# Mutating a minibinder against a bacterial HIT domain-containing protein

The target was a bacterial HIT domain-containing protein.

Target sequence: MTDCVFCRIIATELPADVVAEDDEFLAFRDVQPRAKTHVLIVPKLHVDNLDGWLASGGSSDRMLTFVTTIAAQEGVSGRYRLITNVGEDAGQTVPHLHWHVLAGPRLPGF

Starting binder sequence: QLSPRERAEARAYIAALFRRILRRMEENPGSPARSYESNARWLERADPEDFSPESLELIEEFKARYRALQRQ

Computed backbone of the complex, before any changes:
Amino acid sequence: MTDCVFCRIIATELPADVVAEDDEFLAFRDVQPRAKTHVLIVPKLHVDNLDGWLASGGSSDRMLTFVTTIAAQEGVSGRYRLITNVGEDAGQTVPHLHWHVLAGPRLPGF
Amino acid sequence: QLSPRERAEARAYIAALFRRILRRMEENPGSPARSYESNARWLERADPEDFSPESLELIEEFKARYRALQRQ
Repeated sequence: MTDCVFCRIIATELPADVVAEDDEFLAFRDVQPRAKTHVLIVPKLHVDNLDGWLASGGSSDRMLTFVTTIAAQEGVSGRYRLITNVGEDAGQTVPHLHWHVLAGPRLPGF
Repeated sequence: QLSPRERAEARAYIAALFRRILRRMEENPGSPARSYESNARWLERADPEDFSPESLELIEEFKARYRALQRQ
């Protein structure tokens, strides 16, 4: 069953502005950016959130290494915000683990 | 098969995507990108009747700009 929008992007059933990809992860630009740089990073394996990722046995080192690689490609090493929302109450709207990499001059406060 | 709500959401997403891609092409004239090729290939498989009128306009502009990049 593939009614997850990120799974459809991963499967190329929907298009995206892809930044980078490897065998486990995909990075693509948010279509409604909240900052000068706003990239989404997702595992290709569908897990709902960070809790699901850990339960699946996935490598968090591989995932975070991919994040830092994207930050370097975007020229924002050392100057980005990394967010993942866990659950609807925290603002998660797509139930597929994703990280927001946000950077620019003067990101908004919490 | 997509529900009417899911179809409307997909149409809005596609318009937003190509609007952002066109903005990036305008900000980086003459520069190719892998995502332009992959989106052009996706469009070859897509049915134009599945797009909103706004998306169709944006897609035609994208195709024109992509063809111009290929001729460089």

All structures and outcomes were computed rather than measured, with each effect judged by comparing predicted interfaces.

Mutant 1. The starting binder served as the template, the best design so far. Changing its Arg24 to Lys and Ser35 to Met made the modelled interface deteriorate sharply. Lys24, in helix 1, kept arginine's salt bridge to target Asp17. In helix 2, however, Ser35 had hydrogen-bonded to that aspartate, and methionine, lacking a hydroxyl, made no lasting contact. Binder Leu17 and Ile21 also lost target Asp17, and binder Asn39 lost its hydrogen bond to the target backbone. This wider loosening may have outweighed new contacts elsewhere.

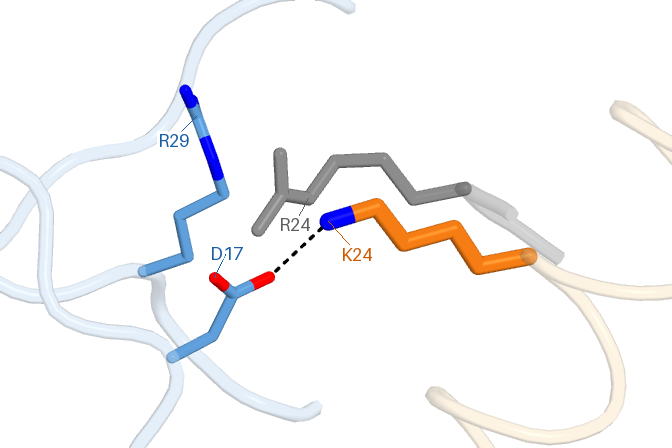
Arg24 to Lys beside target Asp17 and Arg29, with the old side chain in gray, the new one in orange and target residues in blue. Only one of the repeated predictions is pictured each time, with dashes for its possible hydrogen bonds; only those that persist from model to model count as bonds in the text.

Mutant 2. With Phe18 to Leu and Ile21 to Lys, both in helix 1, the binder underperformed badly in silico. Phe18 had only grazed target Pro15, while Ile21 had rested against target Asp17. Lysine might seem a natural partner for an aspartate, but the mutant could not be placed reliably on the target, so no new contacts could explain the result.

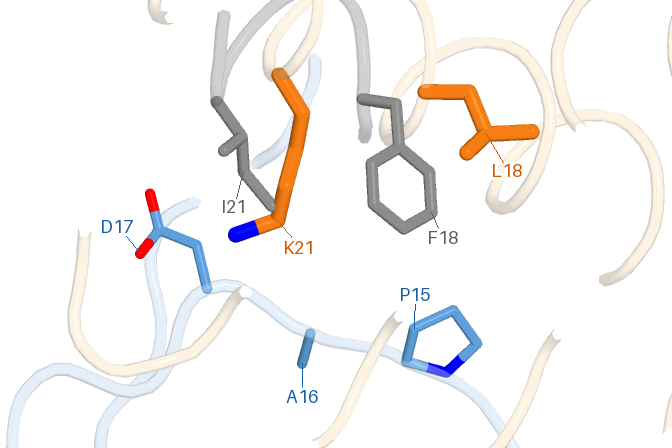
Ile21 to Lys and Phe18 to Leu, with target Pro15, Ala16 and Asp17.

Mutant 3. Arg20 to Ser left predicted affinity essentially unchanged. The long arginine in helix 1 had lain against target Val31 and Pro33, whereas serine reached only Val31. Binder Ser35 also let go of target Asp17. Neither loss carried an evident cost here, suggesting that position 20 did not need a large, charged side chain. The template was kept.

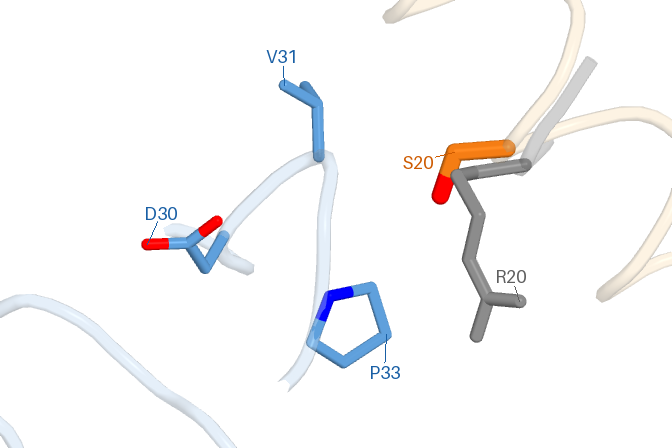
Arg20 to Ser, with target Asp30, Val31 and Pro33.

Mutant 4. Predicted affinity fell steeply with Leu17 to Met and Trp42 to Ile. Leu17, in helix 1, had nestled among target Pro15, Ala16, Asp17 and Val31, and Trp42, in helix 2, had covered target Leu14 and Pro15. No dependable binding arrangement emerged. Both replacements were hydrophobic, so shape probably mattered as well as oiliness, although the two effects could not be separated.

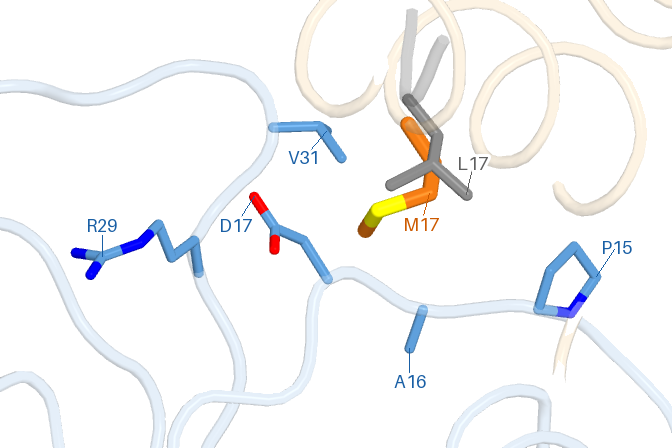
Leu17 to Met, with target Pro15, Ala16, Asp17, Arg29 and Val31.

Mutant 5. Leu17 to Asp, together with Ile21 to Gln, made the modelled interface much worse, and the binder's placement became uncertain. Both original side chains had offered nonpolar surface to the target loop around Asp17. A carboxylate at binder position 17 would be costly to bury and would sit near the target's own negative charge, a plausible though unconfirmed cause.

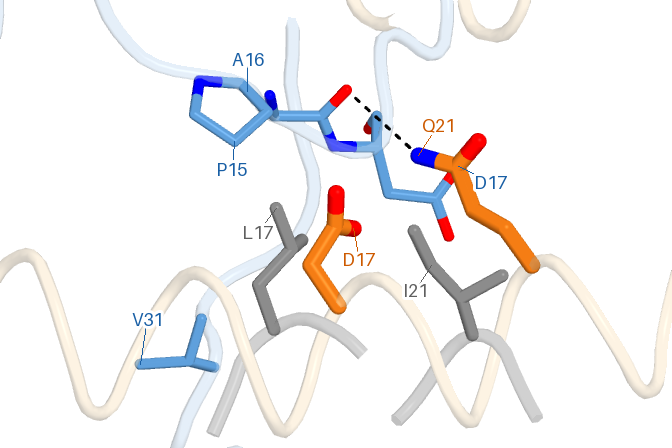
Leu17 to Asp and Ile21 to Gln, with target Pro15, Ala16, Asp17 and Val31.

Mutant 6. Glu61 to Arg performed about as well in silico as the template, which stayed in place. This helix 3 position made no sustained contact with the target as either residue, which probably explained why even a charge reversal went unnoticed.

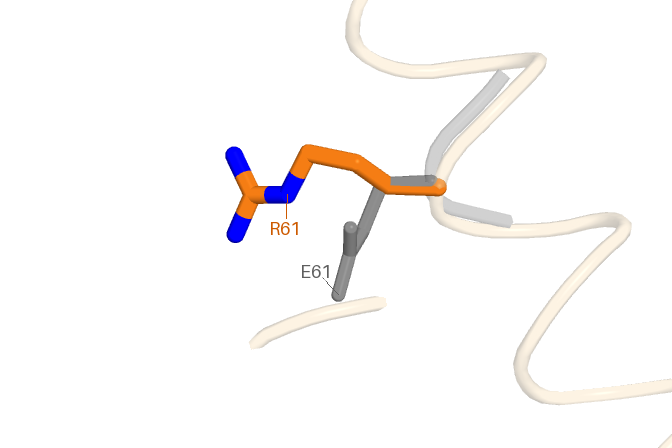
Glu61 to Arg, with no target residue near enough to be drawn.

Mutant 7. After Tyr13 to Trp and Arg45 to Tyr, predicted affinity dropped a long way. In helix 1, Tyr13 had touched target Val31 and hydrogen-bonded to the backbone of target Pro15. Tryptophan kept both interactions and added target Val5, Phe6, Ile9 and Phe28. In helix 2, though, Tyr45 abandoned arginine's hydrogen bond to the backbone of target Thr12, and binder Ile21 slipped off target Asp17. Extra hydrophobic contact was not enough to make the pair favorable.

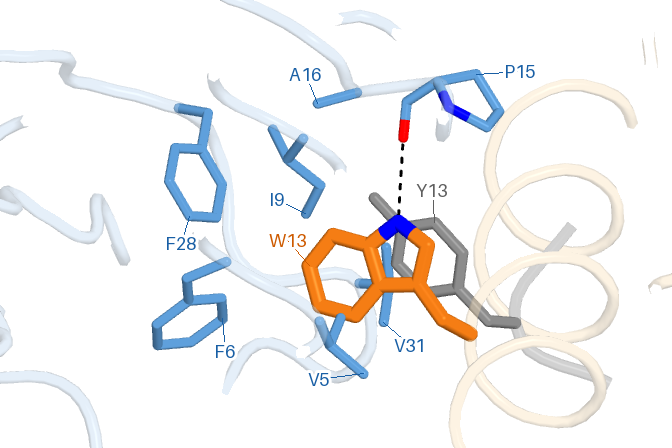
Tyr13 to Trp, with target Val5, Phe6, Ile9, Pro15, Ala16, Phe28 and Val31.

Mutant 8. Combining Leu17 to Phe, Ser35 to Tyr and Trp42 to Leu caused a severe deterioration of the modelled interface. Phe17 kept most of leucine's neighbors but lost target Asp17, Tyr35 gave up serine's hydrogen bond to that residue, and Leu42 held target Pro15 without Leu14. The binder shifted, gaining contacts near the target's N-terminus while its Asn39 lost the target backbone. Bulkier residues at 17 and 35 may have fitted poorly against the loop.

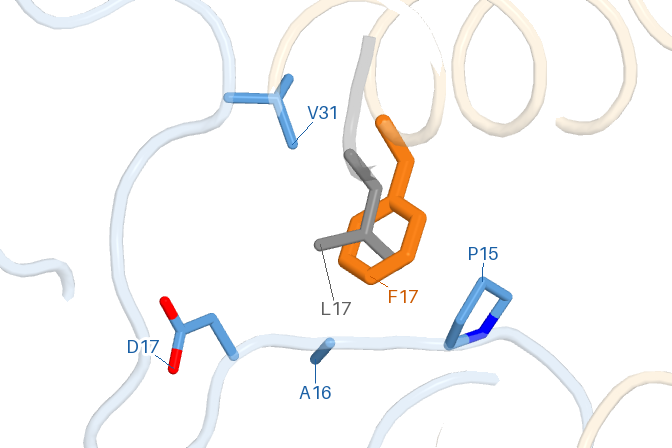
Leu17 to Phe, with target Pro15, Ala16, Asp17 and Val31.

Mutant 9. Phe18 to Ala, Arg20 to Ala and Arg24 to Met together fell far short of the template in silico, leaving no trustworthy model of the complex. Since serine had been tolerated at position 20, shortening that side chain was the less likely cause. Methionine could not form Arg24's salt bridge to target Asp17, and removing the Phe18 ring might have weakened the binder's own packing.

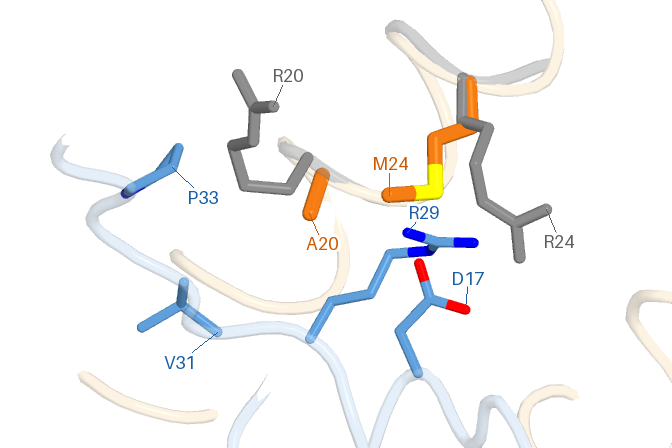
Arg24 to Met and Arg20 to Ala, laid onto the template's pose, with target Asp17, Arg29, Val31 and Pro33.

Mutant 10. Arg24 to Tyr, Asn39 to Ile and Trp42 to His lowered predicted affinity greatly. His42 still lay against target Leu14 and Pro15, but Tyr24 lost the salt bridge to target Asp17. Ile39, in helix 2, merely touched target Ala16, where asparagine's amide had hydrogen-bonded to the backbone. Binder Leu17 and Ile21 also parted from target Asp17. The polar links may therefore have helped seat the surrounding nonpolar residues.

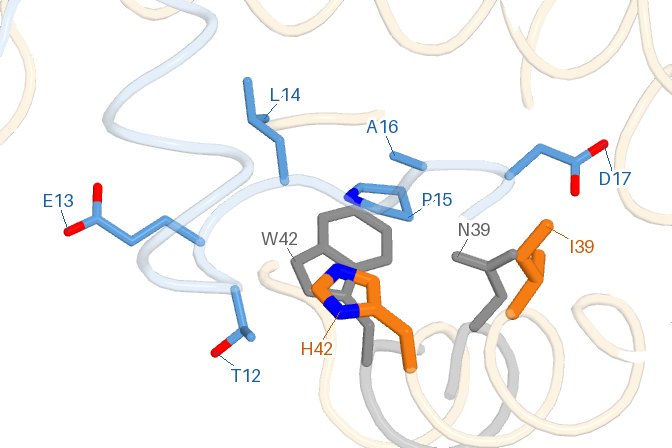
Trp42 to His and Asn39 to Ile, with the target stretch from Thr12 to Asp17.

Mutant 11. Ala33 to Ser improved the modelled interface, and this mutant became the template. Neither residue, in the loop just before helix 2, made a persistent contact with the target, so direct contacts did not explain the gain. Serine can stabilize the start of a helix, and it may have helped position helix 2.

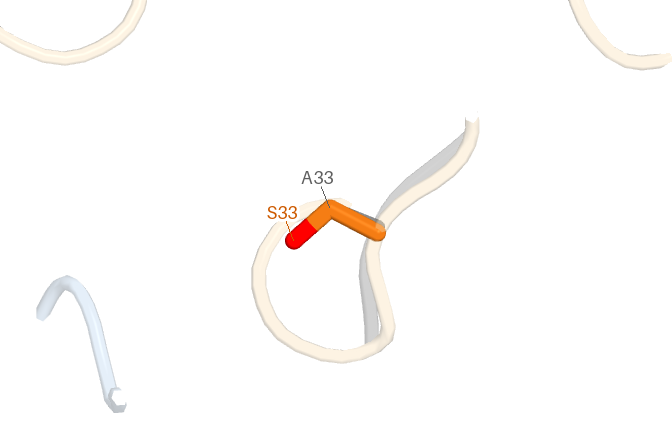
Ala33 to Ser, with no target residue within drawing range.

Mutant 12. Against the new template, Tyr13 to Met with Arg24 to Gln underperformed by a wide margin. Tyr13 had been packing against target Ile9 and Val31 while bonding to the backbone of target Pro15, and Arg24 had paired with target Asp17. The mutant found no convincing placement. Methionine lacks tyrosine's hydrogen-bond donor and glutamine lacks arginine's charge, so either loss could have contributed.

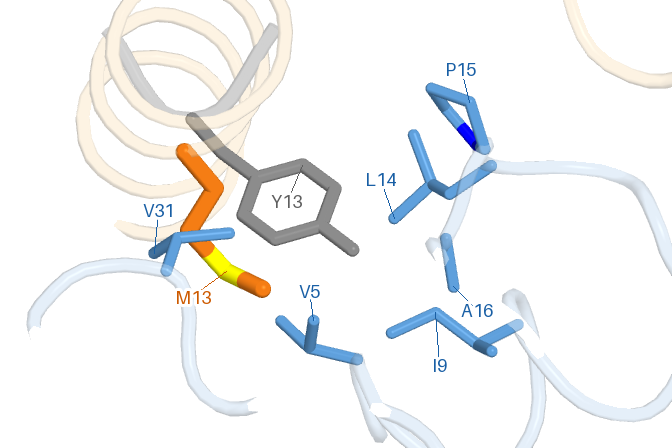
Tyr13 to Met, with target Val5, Ile9, Leu14, Pro15, Ala16 and Val31.

Mutant 13. Trp42 to Phe alone was enough to make predicted affinity fall sharply. In this template, tryptophan hydrogen-bonded to the backbone at target Thr12 and Glu13 and covered target Leu14 and Pro15. Phenylalanine still packed along the loop from Glu13 to Pro15 but made no hydrogen bond. The indole's NH, its broader ring, or both appeared to be important.

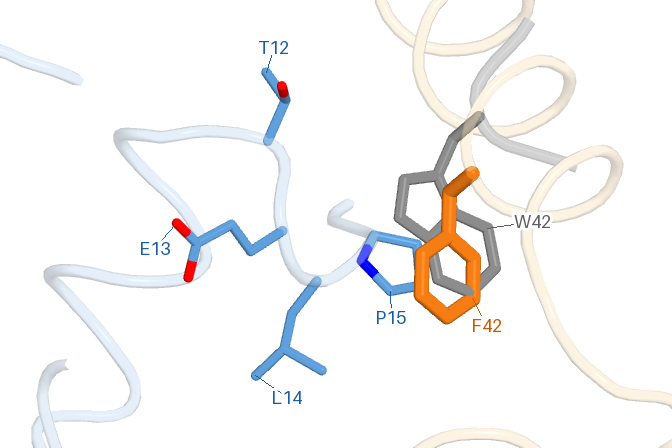
Trp42 to Phe, with target Thr12, Glu13, Leu14 and Pro15.

Mutant 14. Carrying Arg20 to Ser and Ile21 to Leu, the binder outperformed the template in silico and replaced it. Ser20 again kept target Val31 and released Pro33, while Leu21 met target Asp17 as isoleucine had. Elsewhere, binder Ile14 gained contact with target Leu14, and binder Glu6 with target Asp3. The earlier neutral result for Ser20 hinted that leucine, which suits helices well, was helping, but it was never tested alone.

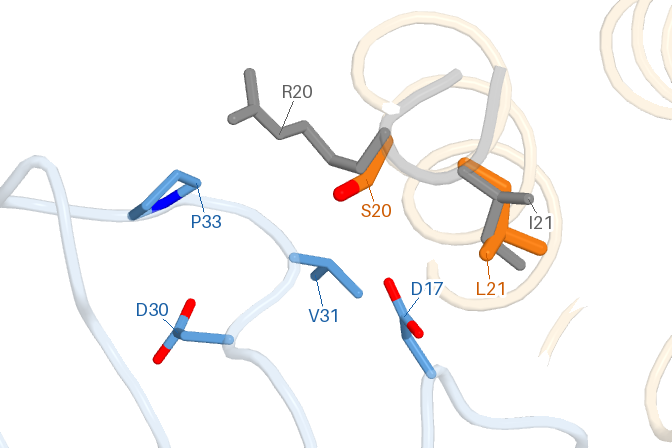
Arg20 to Ser and Ile21 to Leu, with target Asp17, Asp30, Val31 and Pro33.

Mutant 15. The modelled interface deteriorated greatly with Trp42 to Leu. Leucine touched the target loop all the way from Thr12 to Pro15, yet could not supply tryptophan's backbone hydrogen bonds. As with phenylalanine, nonpolar contact alone seemed a poor substitute for a large ring bearing a donor.

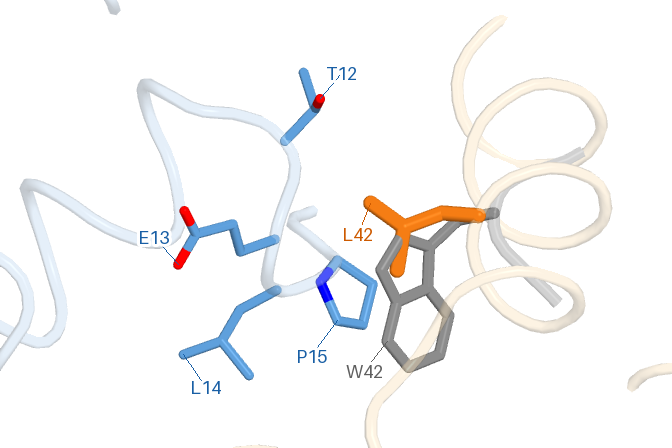
Trp42 to Leu, with target Thr12, Glu13, Leu14 and Pro15.

Mutant 16. Asn39 to His and Arg45 to Leu brought a large fall in predicted affinity. His39 leaned on target Pro15 instead of bonding to the backbone of target Ala16. Leu45 lost touch with the target, whereas arginine had hydrogen-bonded to both the backbone and side chain of Thr12. Binder Leu17 also lost target Ala16 and Asp17, suggesting that the changes in helix 2 had unsettled helix 1.

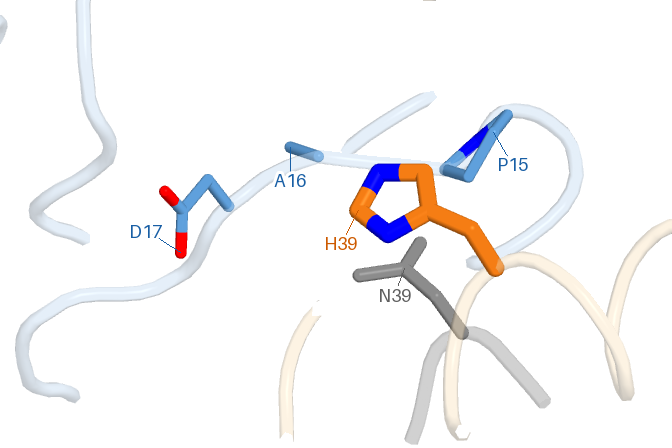
Asn39 to His, with target Pro15, Ala16 and Asp17.

Mutant 17. Glu26 to Ala and Glu61 to Arg made no appreciable difference to the modelled interface, and neither was carried forward. These positions, in helices 1 and 3, had no steady partner on the target before or after. Making the binder more positive away from the interface apparently offered little.

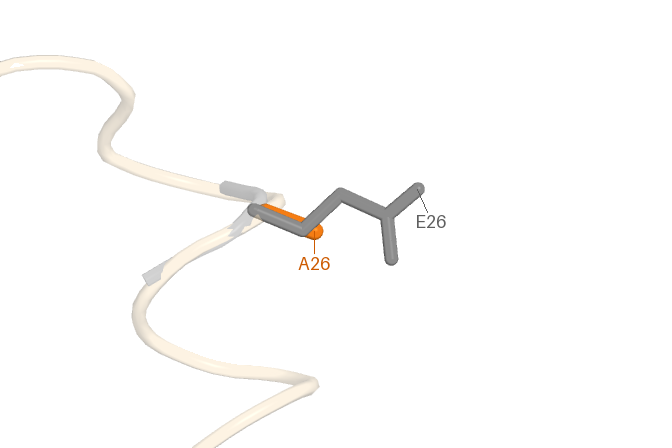
Glu26 to Ala, with no target residue close enough to appear.

Mutant 18. Predicted affinity rose with Ala10 to Leu, Asp50 to Leu and Glu61 to Arg, and all three were kept. In helix 1, Ala10 had only skimmed target Arg8 and Leu14, whereas Leu10 packed against Leu14. Loop position 50 swapped a faint contact with target Arg8 for one with Leu14, and Arg61 stayed clear. Binder Leu2, Glu6 and Tyr13 lost packing against target Arg8, Asp3 and Ile9, respectively. With Arg61 neutral earlier, better hydrophobic cover of target Leu14 was the likeliest explanation, though neither leucine was isolated.

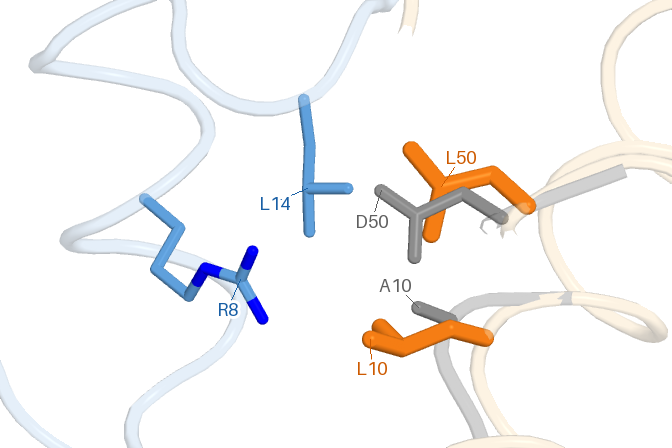
Ala10 to Leu and Asp50 to Leu, with target Arg8 and Leu14.

Mutant 18 was the best design overall. It carried Ala10 to Leu, Arg20 to Ser, Ile21 to Leu, Ala33 to Ser, Asp50 to Leu and Glu61 to Arg. Its interface was confidently predicted, and it far outperformed the starting binder in silico.

Final binder sequence: QLSPRERAELRAYIAALFRSLLRRMEENPGSPSRSYESNARWLERADPELFSPESLELIERFKARYRALQRQ

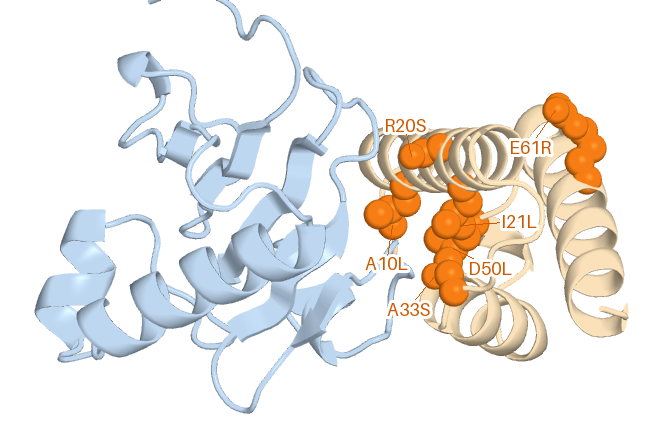
The final complex, with the target in pale blue, the binder in pale orange and side chains that differ from the start as orange spheres.

The predictions favored a binder that gripped the target loop from Thr12 to Asp17, along with nearby Val31, using both close packing and backbone hydrogen bonds. The clearest preference was for tryptophan at binder position 42, covering target Pro15 and bonding to the backbone of target Glu13. Evidence from combined mutations also supported keeping the donors Tyr13, Asn39 and Arg45, which reached the target backbone at Pro15, Ala16 and Thr12, respectively.

Binder position 17 was best served by leucine, set between the target loop and Val31. Target Asp17 was met by Arg24's positive charge, Leu21's nonpolar surface and Ser35's small hydroxyl side chain, although the serine's bond was once lost without penalty. The gains came from around this core, with leucines at 10 and 50 near target Leu14, serine at 20 paired with leucine at 21, and serine at 33 before helix 2.

The predictions disfavored trading hydrogen bonds or the salt bridge for hydrophobic contact. They also went against mutants that put polar residues at 17 or 21, placed bulky ones at 35, or shrank Phe18, though these changes always came with others. Charge changes at positions 26 and 61, away from the target, brought no predicted benefit by themselves.